# Designing a minibinder against a Pseudomonas Tsi6 protein

The target is a Tsi6 domain-containing protein from Pseudomonas.

Target sequence: MKPTTPLEYVDKALALAIDRQNRIPGFPVYATVIDQLKYIRAVFDGTEKDKSKLHRLTIGTIAAKEFEPTDEALAVALLHVYYIAEQSANGLKIRLPGEK

Starting minibinder: MKKINVEKLKKEFEEFVLKYFKKMKEEDAKEAYELFYRYFMRQKGVSEEDIEKYEEEFKKFYDELVKEHFNQ

Co-folded model of the target and the binder:
């Protein structure tokens, strides 16, 4: 099902990352991604008030370097979340991936 | 650019992947080569040029490691 909210984009990426972590238990890249996605989720649902870490996310770099050649579905999901999170970090009106 | 000691890197790569193989299914290990290889080589500071240069050689080595660990 195609995500239609920022939270749905985060939850899609989380489901993929957790699935991959279950396939390769203990691989550091997945833990890093999952931790950042959980932080982003908490910012988006209002339970985390400190948005300052949105400026220090590495999931976009991780998606491009680690997953784009190896796991396109996860890479795309992470880049979608990063696109939304970057707008939130800069105080912009959120536009979902593919919106005008 | 540092000169690469391929045989040393292969031994270190083997030690690296065997830690994960212990908790993995064989089918997942077969699919994990590119992720393990690129992550490992970047952690070692290997240039992108050399990562691409040795990719096929390490793939052959990796396939043997999978066979040894899961099937014989």

All structures and binding effects described here are computed predictions, and none has been measured in an experiment.

## The binder beside target residues R23 to F27

In round 1, once D28E is made, the binder is predicted to grip the target far more loosely than the starting design does. Binder D28 sits in helix 2 and rests against target R23. Glutamate keeps both the negative charge and that contact, and binder R42 even picks up packing against target K65. The side chain is one carbon longer, but the contacts do not show why that should cost so much. The starting design remains the template, meaning the best design so far, on which each new round is built.

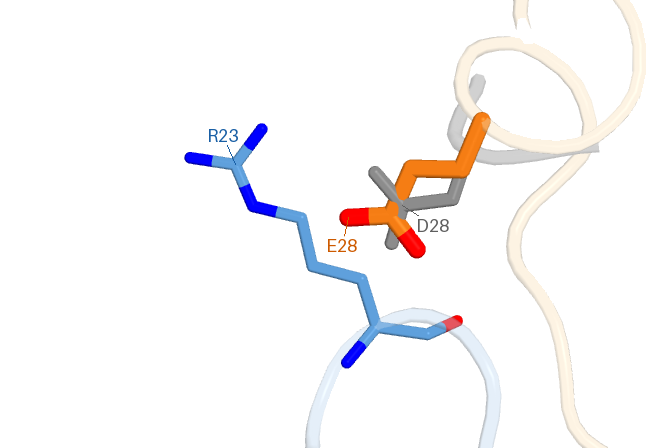
D28E beside target R23, with the old side chain in gray, the new one in orange and the target in blue. In every panel, a dashed line is a polar contact in that particular model; a bond that most other predictions lack is treated as absent in the text.

Round 2 tries M24H/E34D, and this variant's predicted affinity sinks far below the template's. In the template, binder M24 reaches from a loop to target I24, while binder E34 in helix 2 lies against target T70. The variant has no reliable modelled placement on the target, so there are no new contacts to compare. Histidine is stiffer and more polar than methionine, and aspartate has less reach than glutamate. Either could matter, and both mutations are dropped.

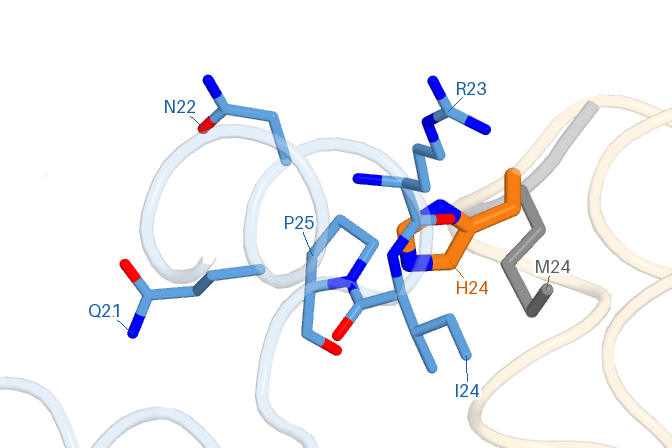
M24H, with the variant laid onto the template's pose, near target Q21, N22, R23, I24 and P25.

For Y20E in round 3, the read is a large predicted loss in affinity. Binder Y20, in helix 1, spreads its ring across I24, G26 and F27 of a target loop. Glutamate holds on to G26 alone. This stretch of the target is largely nonpolar, so a broad aromatic face probably covers it much better than a charged group that prefers to stay in water. The template keeps Y20.

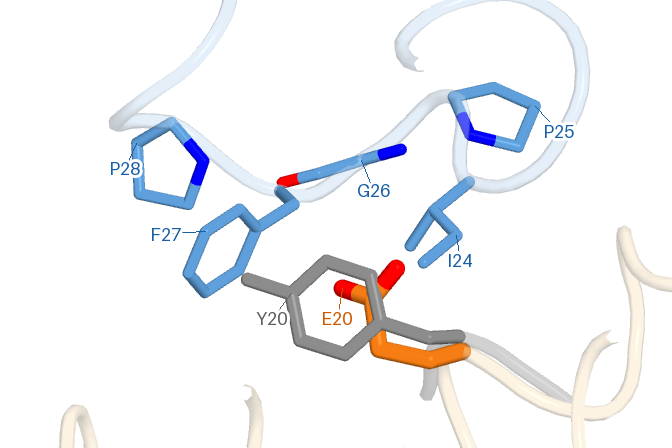
Y20E alongside target I24, P25, G26, F27 and P28.

## The binder's periphery and the edge at target P69 and T70

Round 4 brings M1G/E31D, and the computed binding call is an improvement on the template. Binder position 1 is in the loop at the start of the chain and position 31 is in helix 2. Neither makes a consistent contact with the target before or after, so contacts do not explain the gain, and it cannot be assigned to either mutation alone. Both G1 and D31 go into the new template.

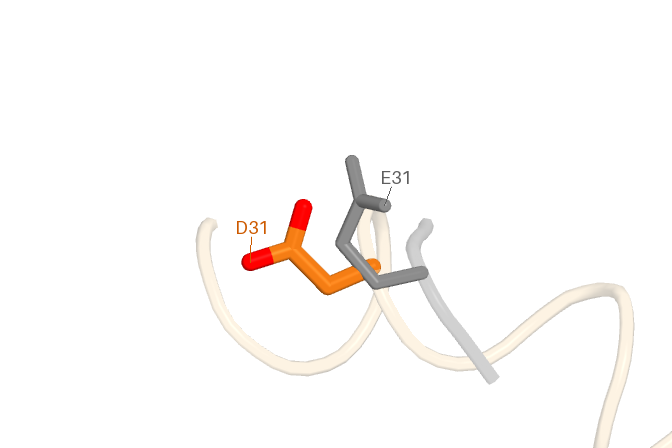
E31D on the binder, with no target residue near enough to draw.

With E34L in round 5, the binder is expected to hold the target more tightly than the template does. Binder E34 meets only target T70, whereas leucine lies against both P69 and T70. Elsewhere, binder L35 gains contact with target T70 and binder R42 settles against target K65, although binder Y39 loses touch with target P28. A proline ring and a threonine methyl group make a small nonpolar patch, which plausibly suits leucine better than a carboxylate. L34 joins G1 and D31 in the template.

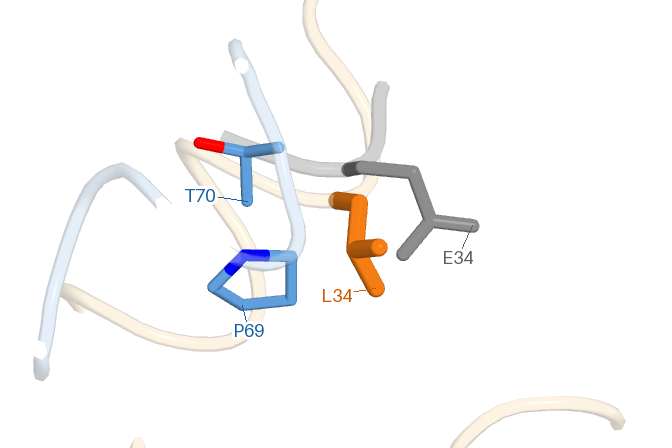
E34L next to target P69 and T70.

Round 6 tests D31E/L34E, whose predicted affinity falls below the template's. Both positions return to their starting residues. Binder E31 only grazes target R23, where D31 has no regular contact. Binder E34 keeps target T70 but gives up P69, and binder R42 loses its packing against target K65. This undoes much of what round 5 added, so losing leucine is the likelier cause, though the paired mutations leave room for an effect at position 31. The template is unchanged.

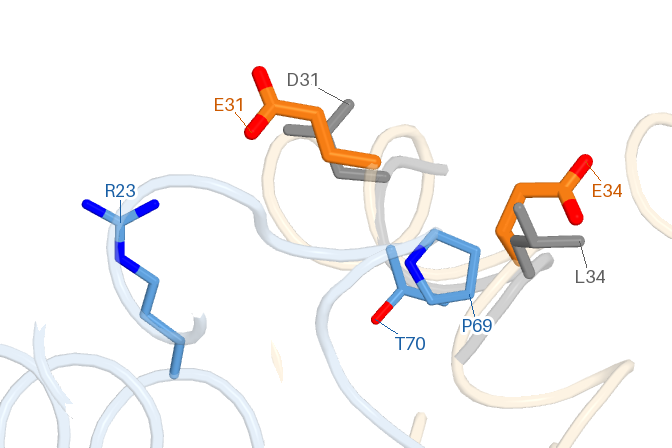
L34E and D31E with target R23, P69 and T70.

The read on D28F/R38Y, in round 7, is a loss in predicted affinity. Binder F28 still leans on target R23, as D28 does, but offers no negative charge to complement it. Farther along helix 2, binder R38 lies against target P69, while its tyrosine replacement hardly reaches it. The packing between binder R42 and target K65 also goes. The missing charge and the thinner contact are both reasonable suspects, and neither mutation is kept.

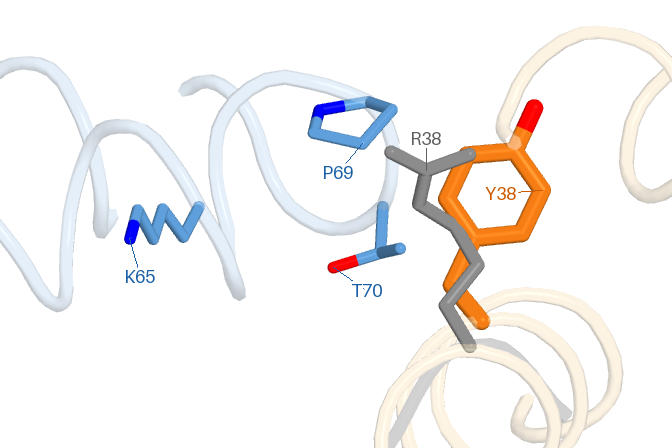
R38Y near target K65, P69 and T70.

Round 8 makes the single mutation K2S, and modelled binding comes out about level with the template. Binder position 2 lies in the opening loop and has no lasting contact with the target as either lysine or serine. Removing a long, positively charged side chain here seems to matter little, and the template retains K2.

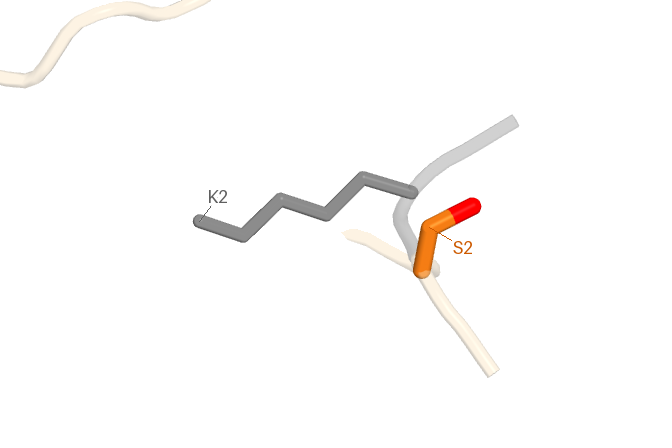
K2S on the binder, with no target residue within drawing range.

## Around target I24 and P25, and out to binder helix 3

Once F16I/D28Y is made in round 9, the binder is predicted to hold on far more loosely than the template. Binder F16, in helix 1, only brushes target F27, and binder D28 rests on target R23. The variant cannot be placed on the target with confidence. Isoleucine might disturb the binder's own packing, while tyrosine puts a bulky neutral ring where a small acid faces arginine. The two effects cannot be separated, and both mutations are discarded.

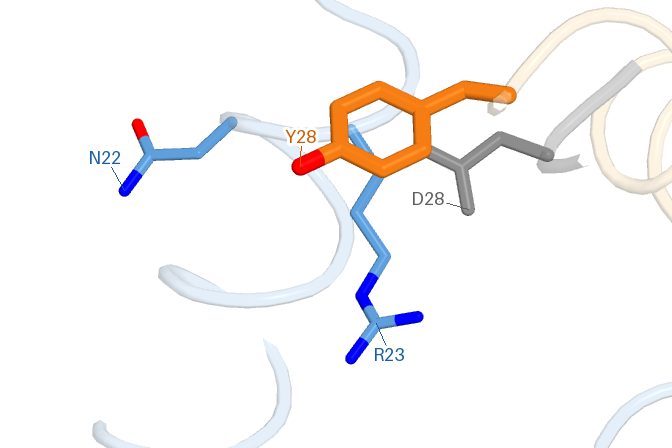
D28Y with target N22 and R23.

In round 10, the F36W variant's computed affinity drops below the template's. Binder F36, in helix 2, nestles against target I24 and F27. Tryptophan keeps I24 but trades F27 for P25, and it forms a hydrogen bond to that proline's backbone.

The neighbors shift too. Binder Y20 and M24 gain contact with target P25, and binder D28 forms a salt bridge with target R23. Meanwhile, binder Y20 loses target I24 and F27, and binder K23 loses target P25. The larger ring appears to disrupt the nonpolar fit around target F27 by more than the new polar bonds repay. F36 stays.

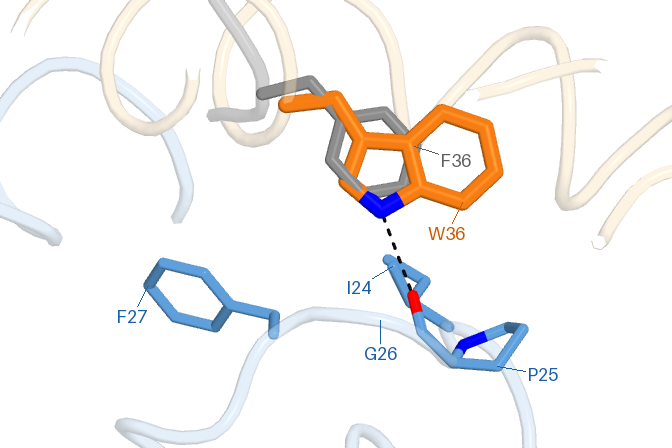
F36W beside target I24, P25, G26 and F27.

For M24L in round 11, the prediction reads as a large loss in affinity. Leucine touches target I24 just as binder M24 does. However, binder K23 parts from target P25 and binder D28 from target R23, while binder R42 gains a salt bridge to target E66. Methionine is slender and flexible, and a branched replacement may change how the binder's loop seats the residues on either side. Being hydrophobic is apparently not enough here, so M24 remains.

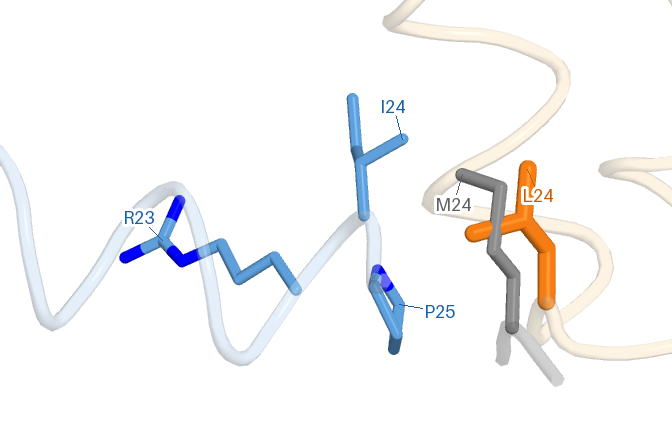
M24L next to target R23, I24 and P25.

Round 12 combines D31E/E52K, and the predicted binding call is essentially unchanged from the template. Neither binder position 31 nor position 52, in helix 3, engages the target consistently in either design. The result hints that the length of the acid at position 31 matters little, although the charge reversal at position 52 could mask an effect. The template keeps D31 and E52.

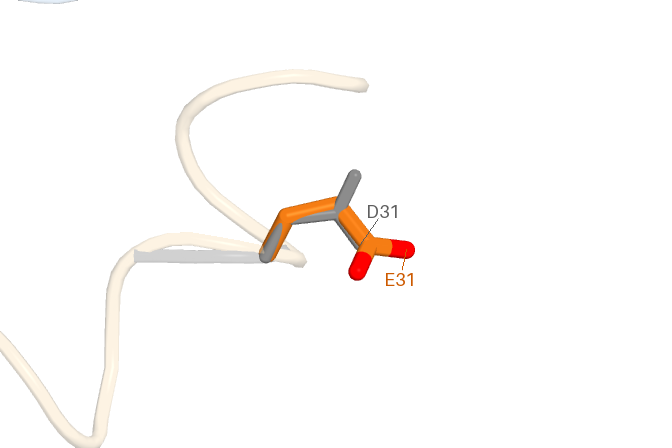
D31E on the binder, with no target residue close enough to show.

With K53L in round 13, the binder is expected to grip about as tightly as the template does. Binder position 53 is also in helix 3, and neither lysine nor leucine finds a steady partner on the target. An extra hydrophobic side chain presumably brings little when it has no target surface to cover. The mutation is not carried forward.

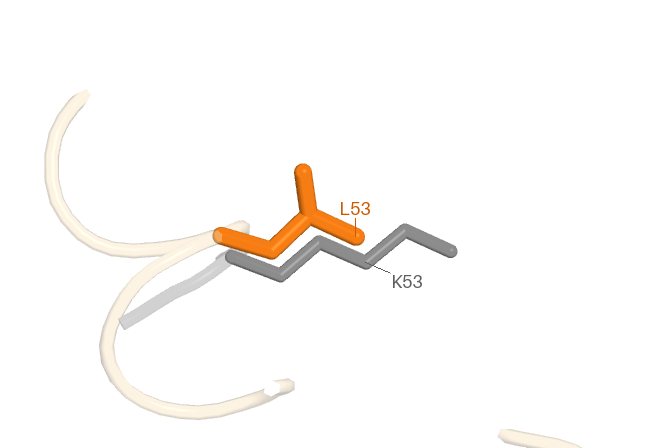
K53L on the binder, with no target residue near enough to appear.

## Binder helix 2 and the surface from target F27 to T70

Round 14 tries L35D, and the variant's predicted affinity lands far below the template's. Binder L35 sits among the aromatic rings of target F27, Y30 and F67 and also touches T70. Aspartate contacts target I24 and F27 and makes a hydrogen bond to T70, but loses Y30 and F67.

New contacts appear elsewhere: binder A32 meets target I24, binder Y39 meets target P28, and binder R42 forms a salt bridge with target E66. These probably cannot offset the lost aromatic contacts and the cost of pulling a charge out of water into a hydrophobic site. The template keeps L35.

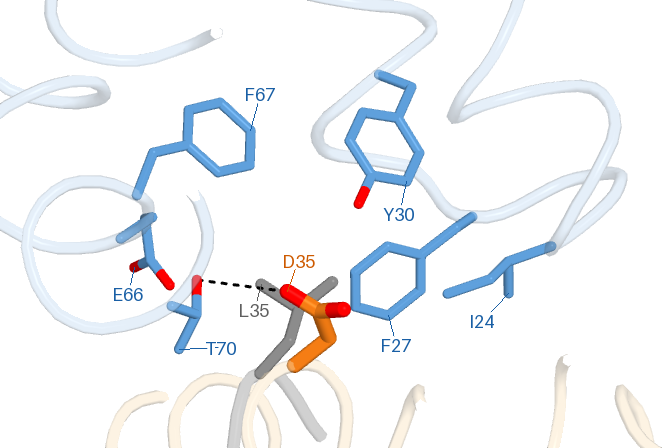
L35D among target I24, F27, Y30, E66, F67 and T70.

The read on L34I, in round 15, is a steep loss in predicted affinity. Binder L34 covers target P69 and T70, but isoleucine reaches only T70. The two side chains have the same atoms, with isoleucine branching closer to the backbone, which changes its reach and makes it somewhat less comfortable in a helix. Glutamate also misses target P69, so that contact alone may not account for a drop this large, and shape may contribute. L34 is retained.

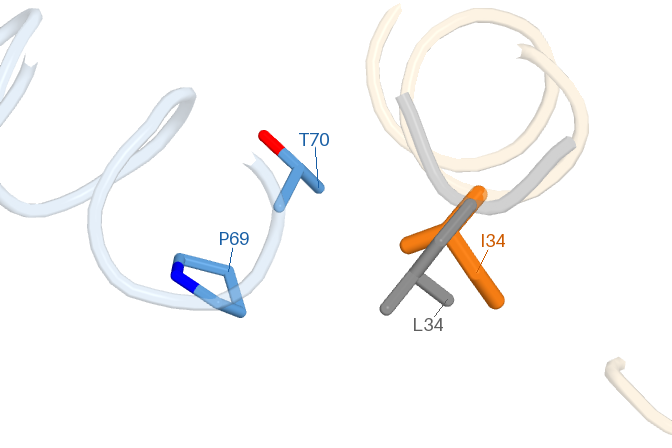
L34I beside target P69 and T70.

Round 16 pairs L34M/L35F, and the computed call is much weaker binding than the template's. Where binder L34 covers target P69 and T70, methionine merely skims T70. Binder F35 keeps leucine's contacts with target F27, Y30 and F67, adds I24 and E66, and loses T70.

Around them, binder F16 gains packing with target F27, binder A32 meets target I24, and binder D28 forms a salt bridge with target R23. Binder Y20, Y39 and R42 lose their packing with target G26, V29 and K65, respectively. The bulkier ring may shift the binder, or the poor coverage at position 34 may dominate. Neither mutation is tested alone, and neither is kept.

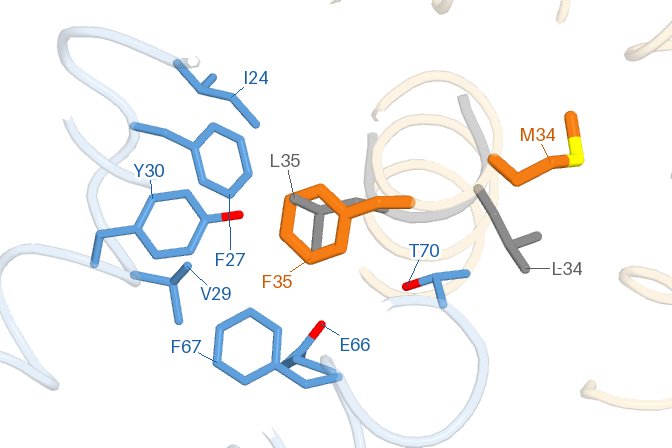
L35F and L34M with target I24, F27, V29, Y30, E66, F67 and T70.

## The binder near target I24 and beyond the contact surface

Once M24N/F36V is made in round 17, the modelled grip is far looser than the template's. Binder M24 and F36 both lie against target I24 in the template, and F36 also meets target F27. No dependable bound arrangement emerges for the variant. A short polar asparagine and a small valine would plausibly leave this nonpolar patch poorly covered, though their shares of the loss are unknown. The template stays as it is.

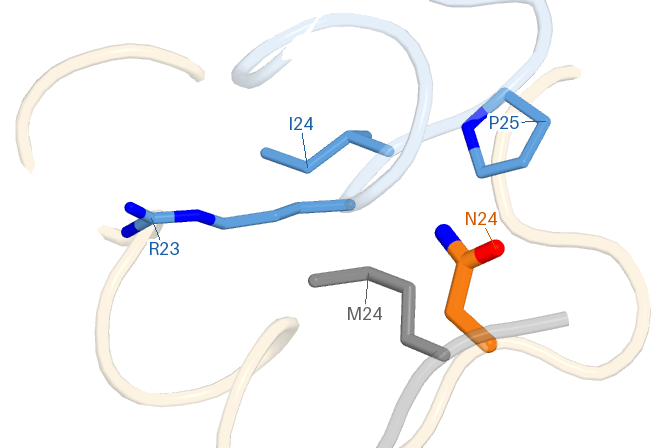
M24N with target R23, I24 and P25.

In round 18, the N5D/Y33K variant's predicted affinity stays about level with the template's. Binder position 5 is in a loop and position 33 is in helix 2, and neither has a persistent target contact before or after. Position 33 directly precedes binder L34 and L35, but neighboring side chains on a helix point in different directions, which may explain the tolerance. Neither mutation is adopted.

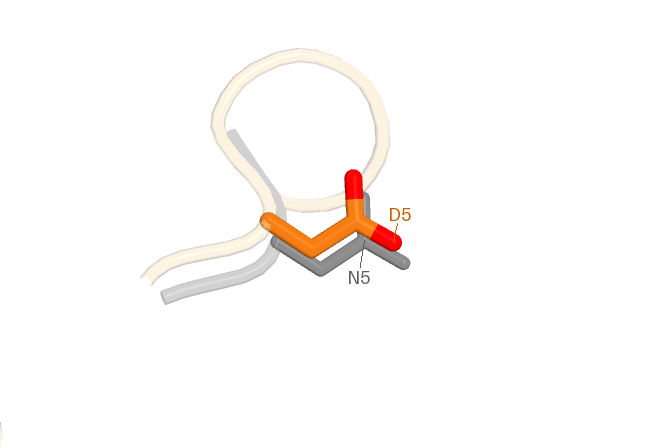
N5D on the binder, with no target residue close enough to draw.

## The whole interface

The best design overall is the template from round 5, carrying M1G/E31D/E34L. It is predicted to bind far better than the starting design, and its interface is modelled with confidence.

Final sequence: GKKINVEKLKKEFEEFVLKYFKKMKEEDAKDAYLLFYRYFMRQKGVSEEDIEKYEEEFKKFYDELVKEHFNQ

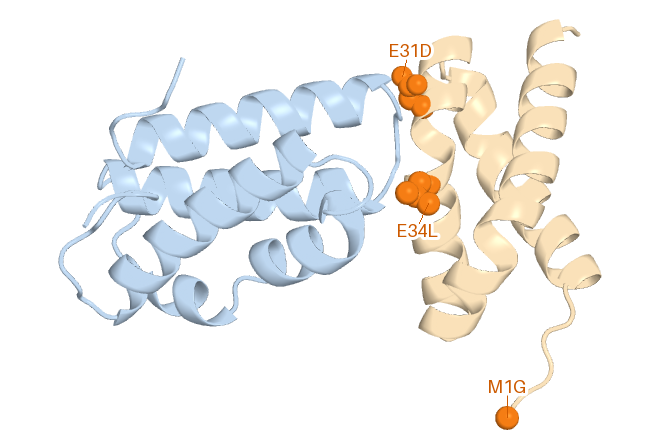
The final complex, with the target in pale blue, the binder in pale orange and the side chains that differ from the start as orange spheres.

The predictions favor a binder that covers the target's nonpolar surface with closely fitted side chains. Around target I24 and F27, that means aromatic rings at binder Y20 and F36 and a flexible methionine at position 24. They also favor leucine at binder position 35, among target F27, Y30 and F67, and leucine at position 34, across target P69 and T70.

At the rim, the short acid of binder D28 is the preferred partner for target R23 among those tried. Binder K23, R38 and Y39 lie against target P25, P69 and the F27 and V29 pair, respectively, and binder R42 hydrogen-bonds to the backbone of target K65. None of those four is mutated alone, so their ideal side chains remain open.

The predictions disfavor an acid at binder position 20 or 35, a larger ring at 36, and even the conservative-looking D28E, M24L and L34I. Extra hydrogen bonds or salt bridges do not rescue the variants that disturb the nonpolar fit. The positions tried away from the target are more forgiving, but at the interface, predicted binding depends on the length and branching of a side chain as well as its chemical class.